The starting design is a nanobody modelled against a DUF7344 domain-containing protein from unclassified Halobacteriales.

Target: MSTSSSPAERTGTADLTTDERHRLLSNDRRRATLAVLGDRTAPVKLADLAAAVANRMTDADAADEELVDRMKASLHHAHLPKMDSLGVVEYEPGTCRVESYRPVPDAAVI

Starting binder: QVQLVESGGGLVQVGGSLRLSCVVSGSIDGNYFIGWYRQAPGKRREMVADIYNPDDIYYAGSVKGRFTISRDNAKKTSYLQMNNVKPEDTGVYYCRLDSWPDYWGQGTQVTVSS

Predicted starting complex, target first:
């Protein structure tokens, strides 16, 4: 607990309205993204995030490359920009990196 | 507010063709992918195809080369052209908007008969 923090990772939870939280958590890809980020230290590369998200969403031992690439596109174009606008993540589309994130309570329950 | 209405399902013979439509009503905020999913009896729902733009399309391996997805943004409609259908294509086909928030249609039945 008392280790000095070297990352710029934020520790507070995201400040979302009830409606924003409901909309955020209604999508399985966004829920998976939050779960993966909760297990990682920022920054997180889009490619690594997409692979982990795709793996959580398949019954197979690992998602194939096409599905991973599709998840990359979905996160890059739709989900990470919206999550950034809500203050849930800091997403840099030019470098394709999540630079920081804030936990969302109960996101992993789903 | 936002509704997705699928149509075009029905009975089709093995090797035949069928075209599904998904009409989106309401206003959608931000970028979105339009996708088609299917659920066969006793199986989980699986992604069949989705489209962001004409140059950014995904097909599941089981339908690649046989199905074609498109979207008409002016009509807010996605089409799924199903050619050379097989018995394993039987199921309920759902339209999905992968966006903010996530929207699903009620589904349209496709039954492939021999």
């Amino acid at each position: 607990m008392s280790t000095s923090s070297s990352p710029a990772e934020r520790t507070g939870t995201a400040d979302l309205t009830t409606d924003e939280r409901h909309r955020l958590l209604s999508n399985d890809r966004r829920r998976a993204t939050l779960a993966v980020l909760g297990d990682r230290t920022a920054p997180v590369k889009l490619a690594d995030l997409a692979a982990a998200v795709a793996n959580r969403m398949t019954d197979a031992d690992a998602a194939d490359e096409e599905l991973v690439d599709r998840m990359k596109a979905s996160l890059h174009h739709a989900h990470l920009p919206k999550m950034d606008s809500l203050g849930v993540v800091e997403y840099e589309p030019g470098t394709c990196r999540v630079e920081s994130y804030r936990p969302v309570p109960d996101a992993a329950v789903i | 507010q936002v509704q997705l209405v699928e149509s075009g399902g029905g009975l089709v013979q093995v090797g035949g063709s069928l075209r599904l439509s998904c009409v989106v009503s309401g206003s959608i905020d931000g970028n979105y992918f339009i996708g088609w999913y299917r659920q066969a009896p006793g199986k989980r729902r699986e992604m069949v195809a989705d489209i962001y733009n004409p140059d950014d399309i995904y097909y599941a391996g089981s339908v690649k080369g046989r199905f074609t997805i498109s979207r008409d943004n002016a009509k807010k409609t996605s089409y799924l052209q199903m050619n050379n259908v097989k018995p394993e294509d039987t199921g309920v086909y759902y339209c999905r908007l992968d966006s903010w928030p996530d929207y699903w249609g009620q589904g349209t039945q496709v039954t492939v008969s021999s």

The binder's CDR1 and CDR2 lie along the target's helical stretch from E66 to A78. CDR3 reaches around target N27, with binder W100 lodged among target R23, R30, K82 and L86. Numbering runs sequentially along each chain, not by an antibody scheme.

All structures are computed, and every effect comes from comparing predicted interfaces rather than from measurement.

## Mutant 1

Binder R96 forms a salt bridge with target D28. Binder D98 forms one with target R29 and hydrogen-bonds to N27, S74 and H79. What's the call on R96F+D98L: keep, cut or indifferent?

Prediction: Cut; binding worsens. F96 only grazes the target, while L98 rests against target A78 and H79. Hydrophobic side chains probably cannot replace this polar network.

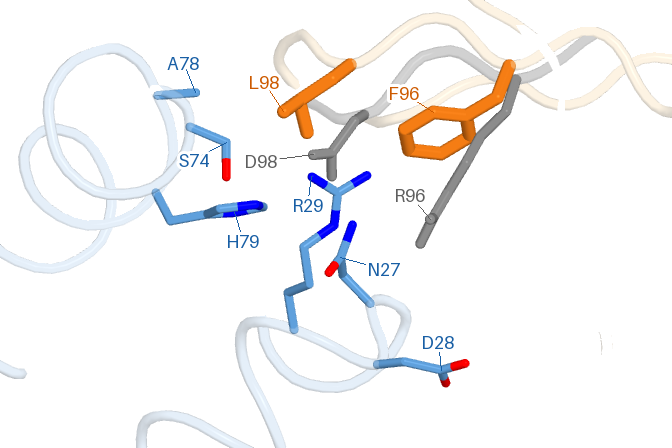
R96F+D98L near target N27, D28, R29 and H79, with old side chains gray, new ones orange and target residues blue. Only one of the repeated predictions is pictured each time, with dashes for its possible hydrogen bonds; the discussion ignores those that don't recur across predictions.

## Mutant 2

Binder F33 covers target R70, A73, S74, H77 and A78, and binder Y52 leans on H77. What happens to binding with F33A+Y52F?

Prediction: It likely drops sharply. No reliable pose emerges. Losing the broad ring at 33 is the likelier cause, though the replacements are not separated.

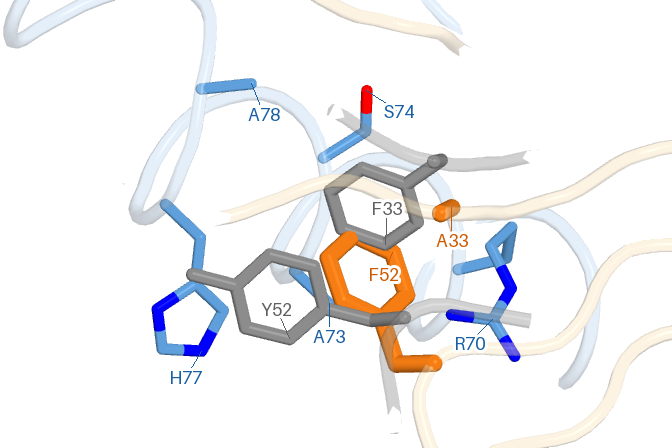
F33A+Y52F beside target R70, S74 and H77.

## Mutant 3

Binder D56 holds target R70 by a salt bridge and a backbone hydrogen bond, while binder Y58 lies against E66 and R70. What is D56L+Y58V likely to do to binding?

Prediction: Likely diminish it. L56 meets target A73 and H77 instead, and V58 reaches only R70. The looser hold around R70 may be responsible.

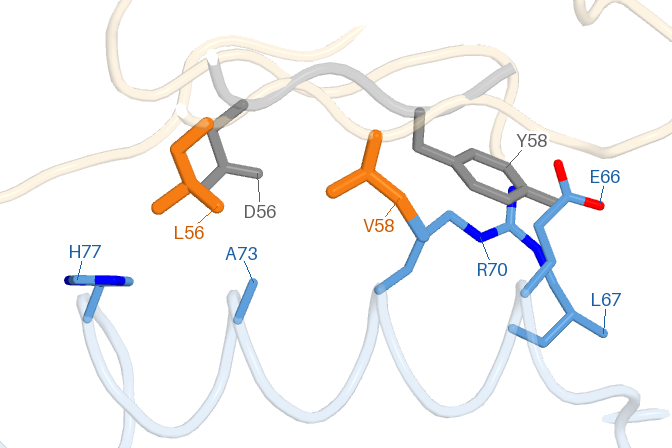
D56L+Y58V near target E66, R70 and H77.

## Mutant 4

Binder Y52 touches target H77, and binder P101 touches target R23. Is Y52H+P101G likely to harm binding?

Prediction: No, it is likely beneficial, and becomes the best design so far. H52 keeps the H77 contact, G101 makes little contact, and binder W100 gains a backbone hydrogen bond to target R30. Glycine may let CDR3 settle, but neither replacement is isolated.

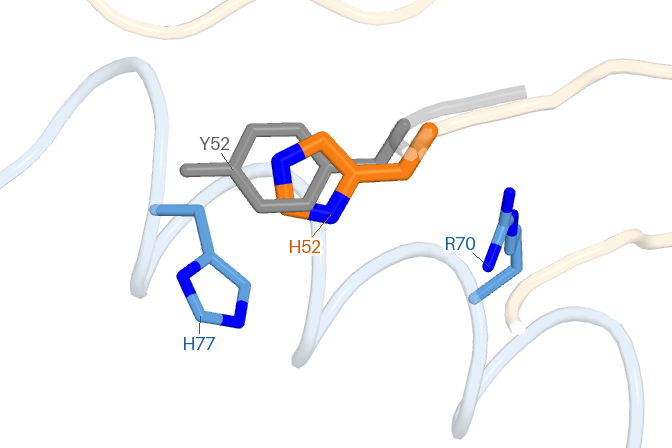
Y52H beside target R70 and H77.

## Mutant 5

Binder D56 still pairs with target R70. Weaker or stronger: the binder with D56V?

Prediction: Much weaker. V56 only brushes target A73, and several CDR3 contacts disappear. In this background, valine apparently finds nothing to offset the lost salt bridge.

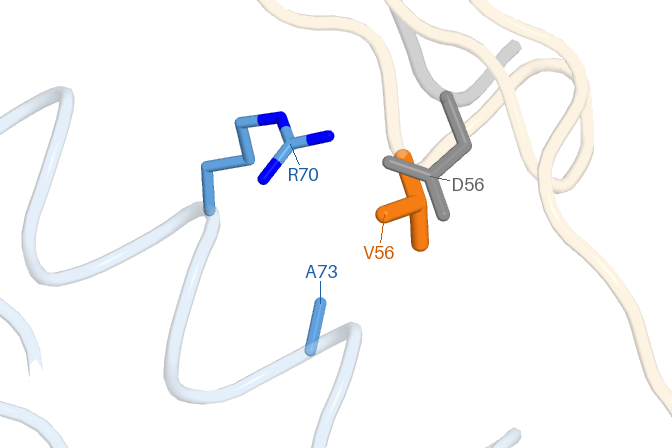
D56V near target R70 and A73.

## Mutant 6

Binder I28 has no consistent contact, Y58 touches target E66, L67 and R70, and D102 hydrogen-bonds to target N27 near acidic target D28. Will the target be bound less tightly after I28D+Y58F+D102S?

Prediction: No, more tightly, so all three are carried forward. Binder D28 remains unengaged, F58 retains target E66 and R70, and S102 bonds backbone to backbone with target S26. Relieved charge repulsion and added backbone bonds may both help.

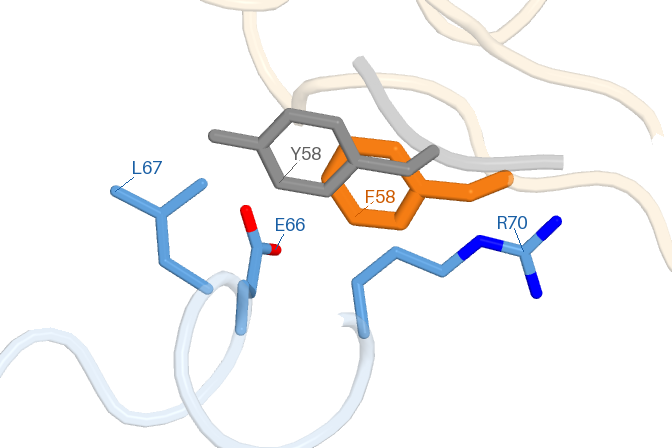
Y58F beside target E66, L67 and R70.

## Mutant 7

Binder F58 rests on target E66 and R70, and the backbone of binder S99 bonds to target N27 and R30. Keep, cut or indifferent on F58I+S99Y?

Prediction: Cut; binding worsens greatly. The model cannot place the binder confidently. Tyrosine may crowd the CDR3 loop, or isoleucine may cover too little of the helix.

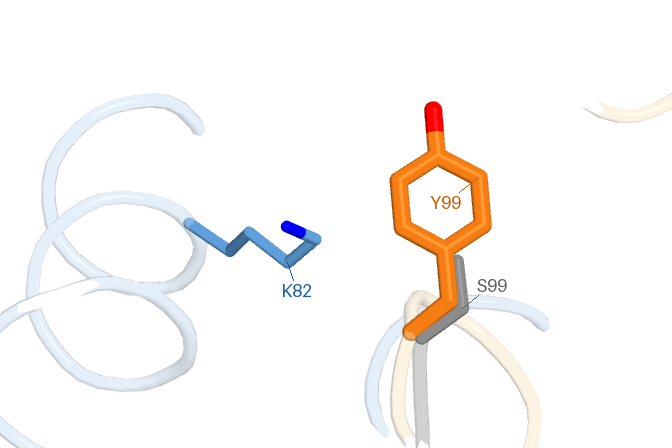
S99Y near target K82.

## Mutant 8

Binder W100 sits among target R23, R30, K82 and L86, its backbone bonded to S26 and R30. What happens to binding with W100L?

Prediction: It likely falls steeply, leaving no dependable pose. Leucine is probably too small to span the surface that tryptophan's flat rings cover.

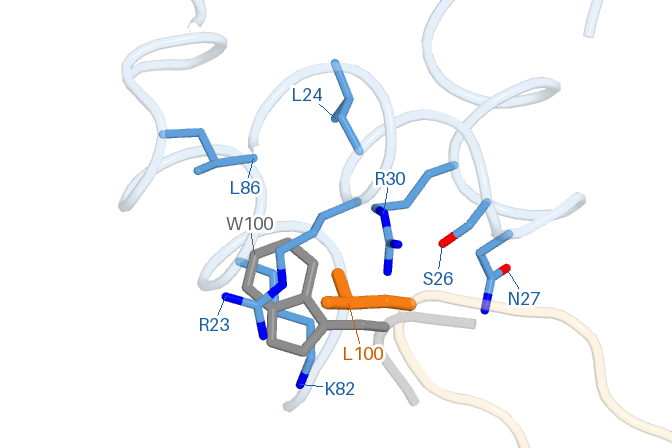
W100L overlaid on the earlier pose, among target R23, R30, K82 and L86.

## Mutant 9

Binder D29 and D50 form salt bridges with target K82 and R70, respectively. What is D29E+D50A likely to do to binding?

Prediction: Likely diminish it greatly. The placement becomes uncertain. E29 preserves its charge, so removing the acid at 50 is the more obvious suspect, though unproven.

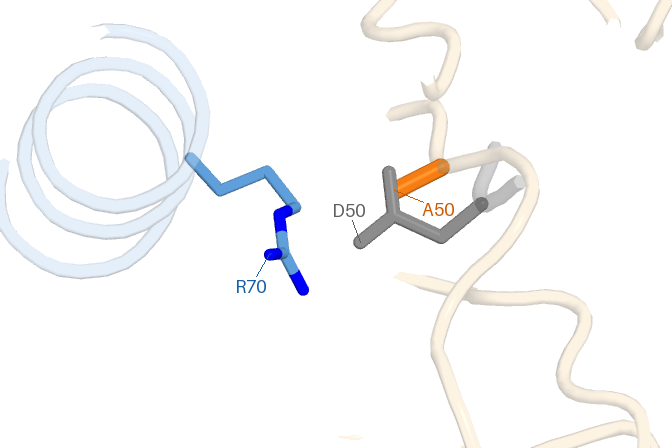
D50A beside target R70.

## Mutant 10

Binder D56 pairs with target R70, R96 with target D28, and S102 with target S26. Is D56Y+R96K+S102T likely to harm binding?

Prediction: Yes, it is likely harmful. Y56 hydrogen-bonds to target H77, but K96 sits near positive target R29 without a salt bridge, and T102 loses the backbone bond. Together, the losses seem to outweigh the gain.

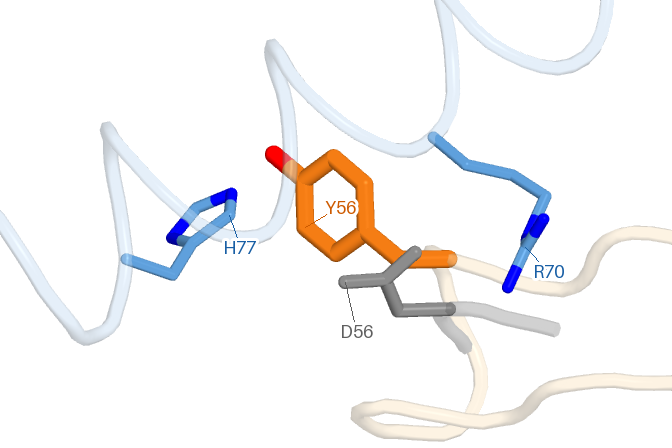
D56Y near target R70 and H77.

## Mutant 11

Binder F33 spans target R70, S74, H77 and A78, D56 holds R70, and S99 bonds to N27 and R30. Weaker or stronger: the binder with F33I+D56I+S99V?

Prediction: Far weaker. I33 keeps only target S74 and A78, I56 shifts to H77, and V99 loses its backbone bonds. Disturbing all three loops probably compounds the cost.

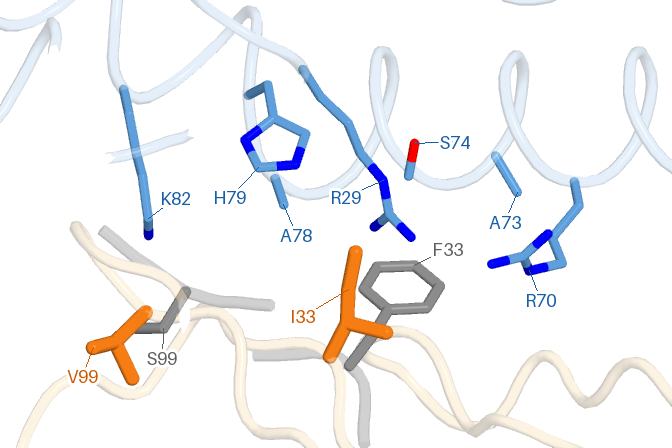
F33I+S99V near target S74, A78 and K82.

## Mutant 12

Binder F33 lies along the target helix from R70 to A78. Will the target be bound less tightly after F33I alone?

Prediction: Yes, less tightly. I33 reaches only target A73 and S74. Hydrophobicity alone seems insufficient where an aromatic ring can bridge helical turns.

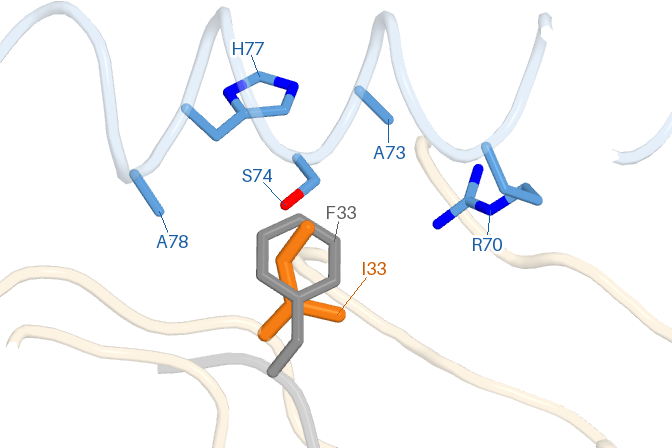
F33I against target A73, S74 and H77.

## Mutant 13

The backbones of binder G101 and S102 bond to target N27 and S26, respectively. Keep, cut or indifferent on G101P+S102P?

Prediction: Cut; binding worsens markedly, with no convincing pose. Proline restricts the backbone and lacks an amide hydrogen, so consecutive prolines could disrupt this pairing.

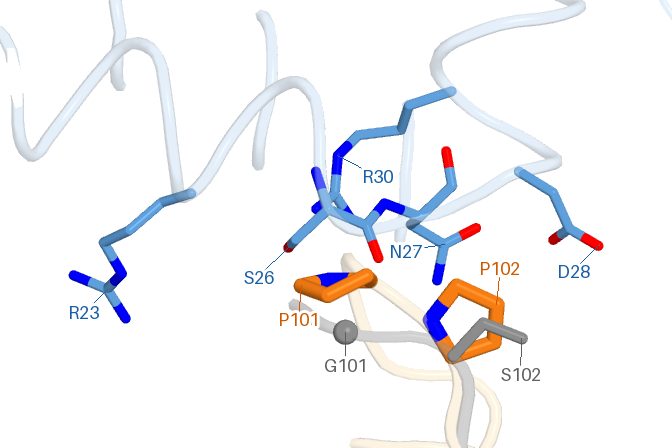
G101P+S102P overlaid on the earlier pose, near target S26 and N27.

## Mutant 14

Binder F33 and F58 flank target R70, while G101 bonds to target N27. What happens to binding with F33D+F58W+G101W?

Prediction: It likely drops a long way. No trustworthy complex forms in the model. A charge replacing the ring at 33, or added bulk elsewhere, could be responsible.

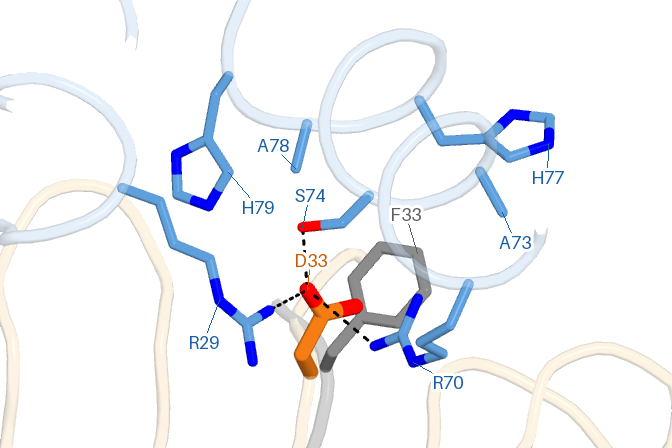
F33D near target R70, S74 and H77.

## Mutant 15

Binder H52 touches target H77, and binder D56 pairs with target R70. What is H52Y+D56V likely to do to binding?

Prediction: Likely enhance it, giving a new best design so far. Y52 and V56 both meet target H77, and binder F58 gains D69 and A73, although binder D50 also releases R70. D56V fared badly in mutant 5, so its value seems to depend on its neighbours, perhaps Y52 or F58.

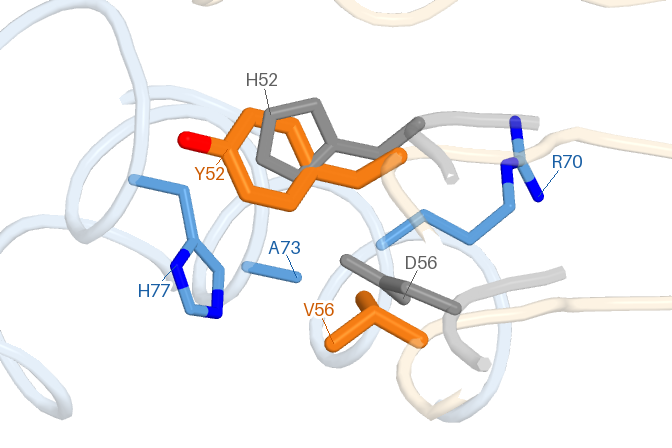
H52Y+D56V near target R70, A73 and H77.

## Mutant 16

Binder D28 has no stable contact, while F33 covers target A73, S74 and H77. Is D28G+F33P likely to harm binding?

Prediction: Yes, it is likely very harmful. G28 stays unengaged, and P33 touches only target A78. Lost aromatic coverage is again a plausible cause.

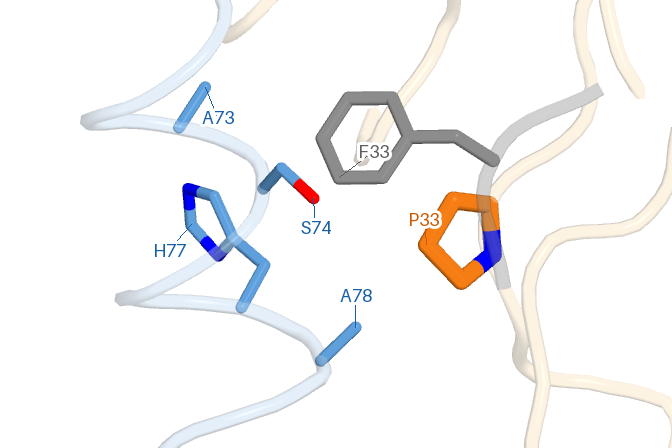
F33P beside target S74, H77 and A78.

## Mutant 17

Binder F58 lies on target D69, R70 and A73. Binder D98 pairs with target R29 and hydrogen-bonds to N27, S74 and H79. Weaker or stronger: the binder with F58L+D98L?

Prediction: Much weaker. The model finds no secure pose. As in mutant 1, leucine cannot supply aspartate's polar bonds, and losing the ring at 58 may add to the cost.

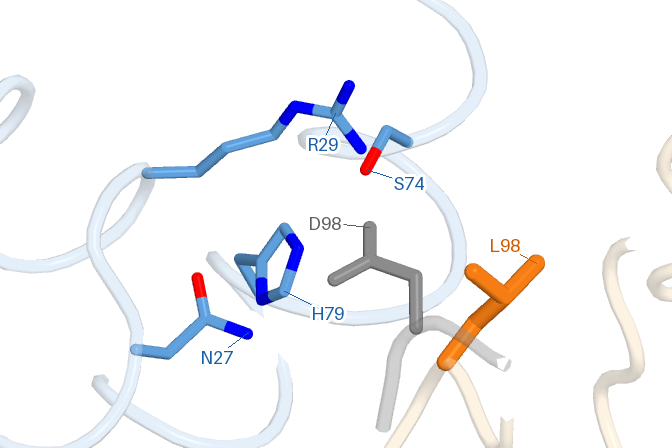
D98L among target N27, R29, S74 and H79.

## Mutant 18

Binder N31 makes a backbone hydrogen bond to target K82. Will the target be bound less tightly after N31D?

Prediction: No, more tightly, and the replacement stays. D31 retains that bond and binder D28 gains one to target R23, while binder D29 loses its K82 salt bridge. The contacts do not clearly explain the improvement, though negative charge may suit this basic patch.

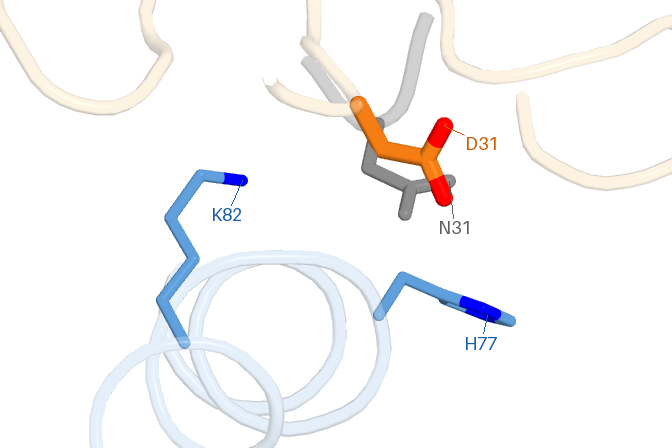
N31D near target H77 and K82.

## What the target wants

Mutant 18 is the best design overall, carrying I28D+N31D+D56V+Y58F+P101G+D102S. Its interface is confidently modelled, and its predicted binding is far better than at the start.

Final binder: QVQLVESGGGLVQVGGSLRLSCVVSGSDDGDYFIGWYRQAPGKRREMVADIYNPDVIFYAGSVKGRFTISRDNAKKTSYLQMNNVKPEDTGVYYCRLDSWGSYWGQGTQVTVSS

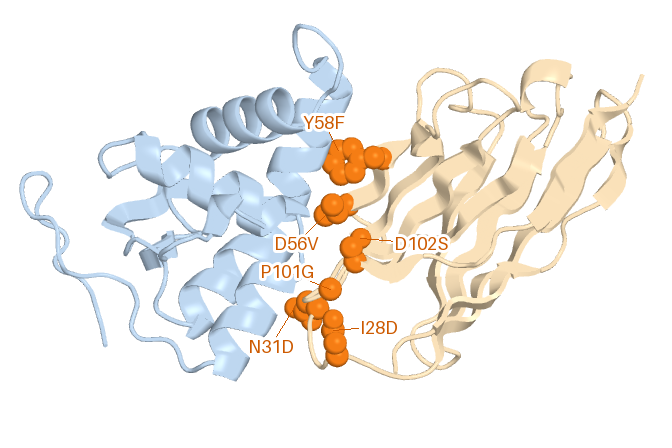
The final complex, with the target pale blue, the binder pale orange and side chains that differ from the start as orange spheres.

The predictions favor aromatic rings on the target's helices: binder F33 over target A73 to A78, and binder W100 among target R23, R30, K82 and L86. Smaller hydrophobic substitutes fare worse at both. With less direct evidence, they also favor binder F58 against target D69, R70 and A73.

Around target S26 to R30, they favor an acid at binder 98 and small residues at 99, 101 and 102, whose backbones can approach closely, although these were only tested in combinations. Aspartate at binder 31 is favored near target K82. Binder 56 depends on context, with aspartate pairing with target R70 or, in the final setting, valine joining Y52 on target H77.

The predictions argue against shrinking the aromatic anchors, putting leucine at 98, or filling the CDR3 tip with bulky residues or consecutive prolines.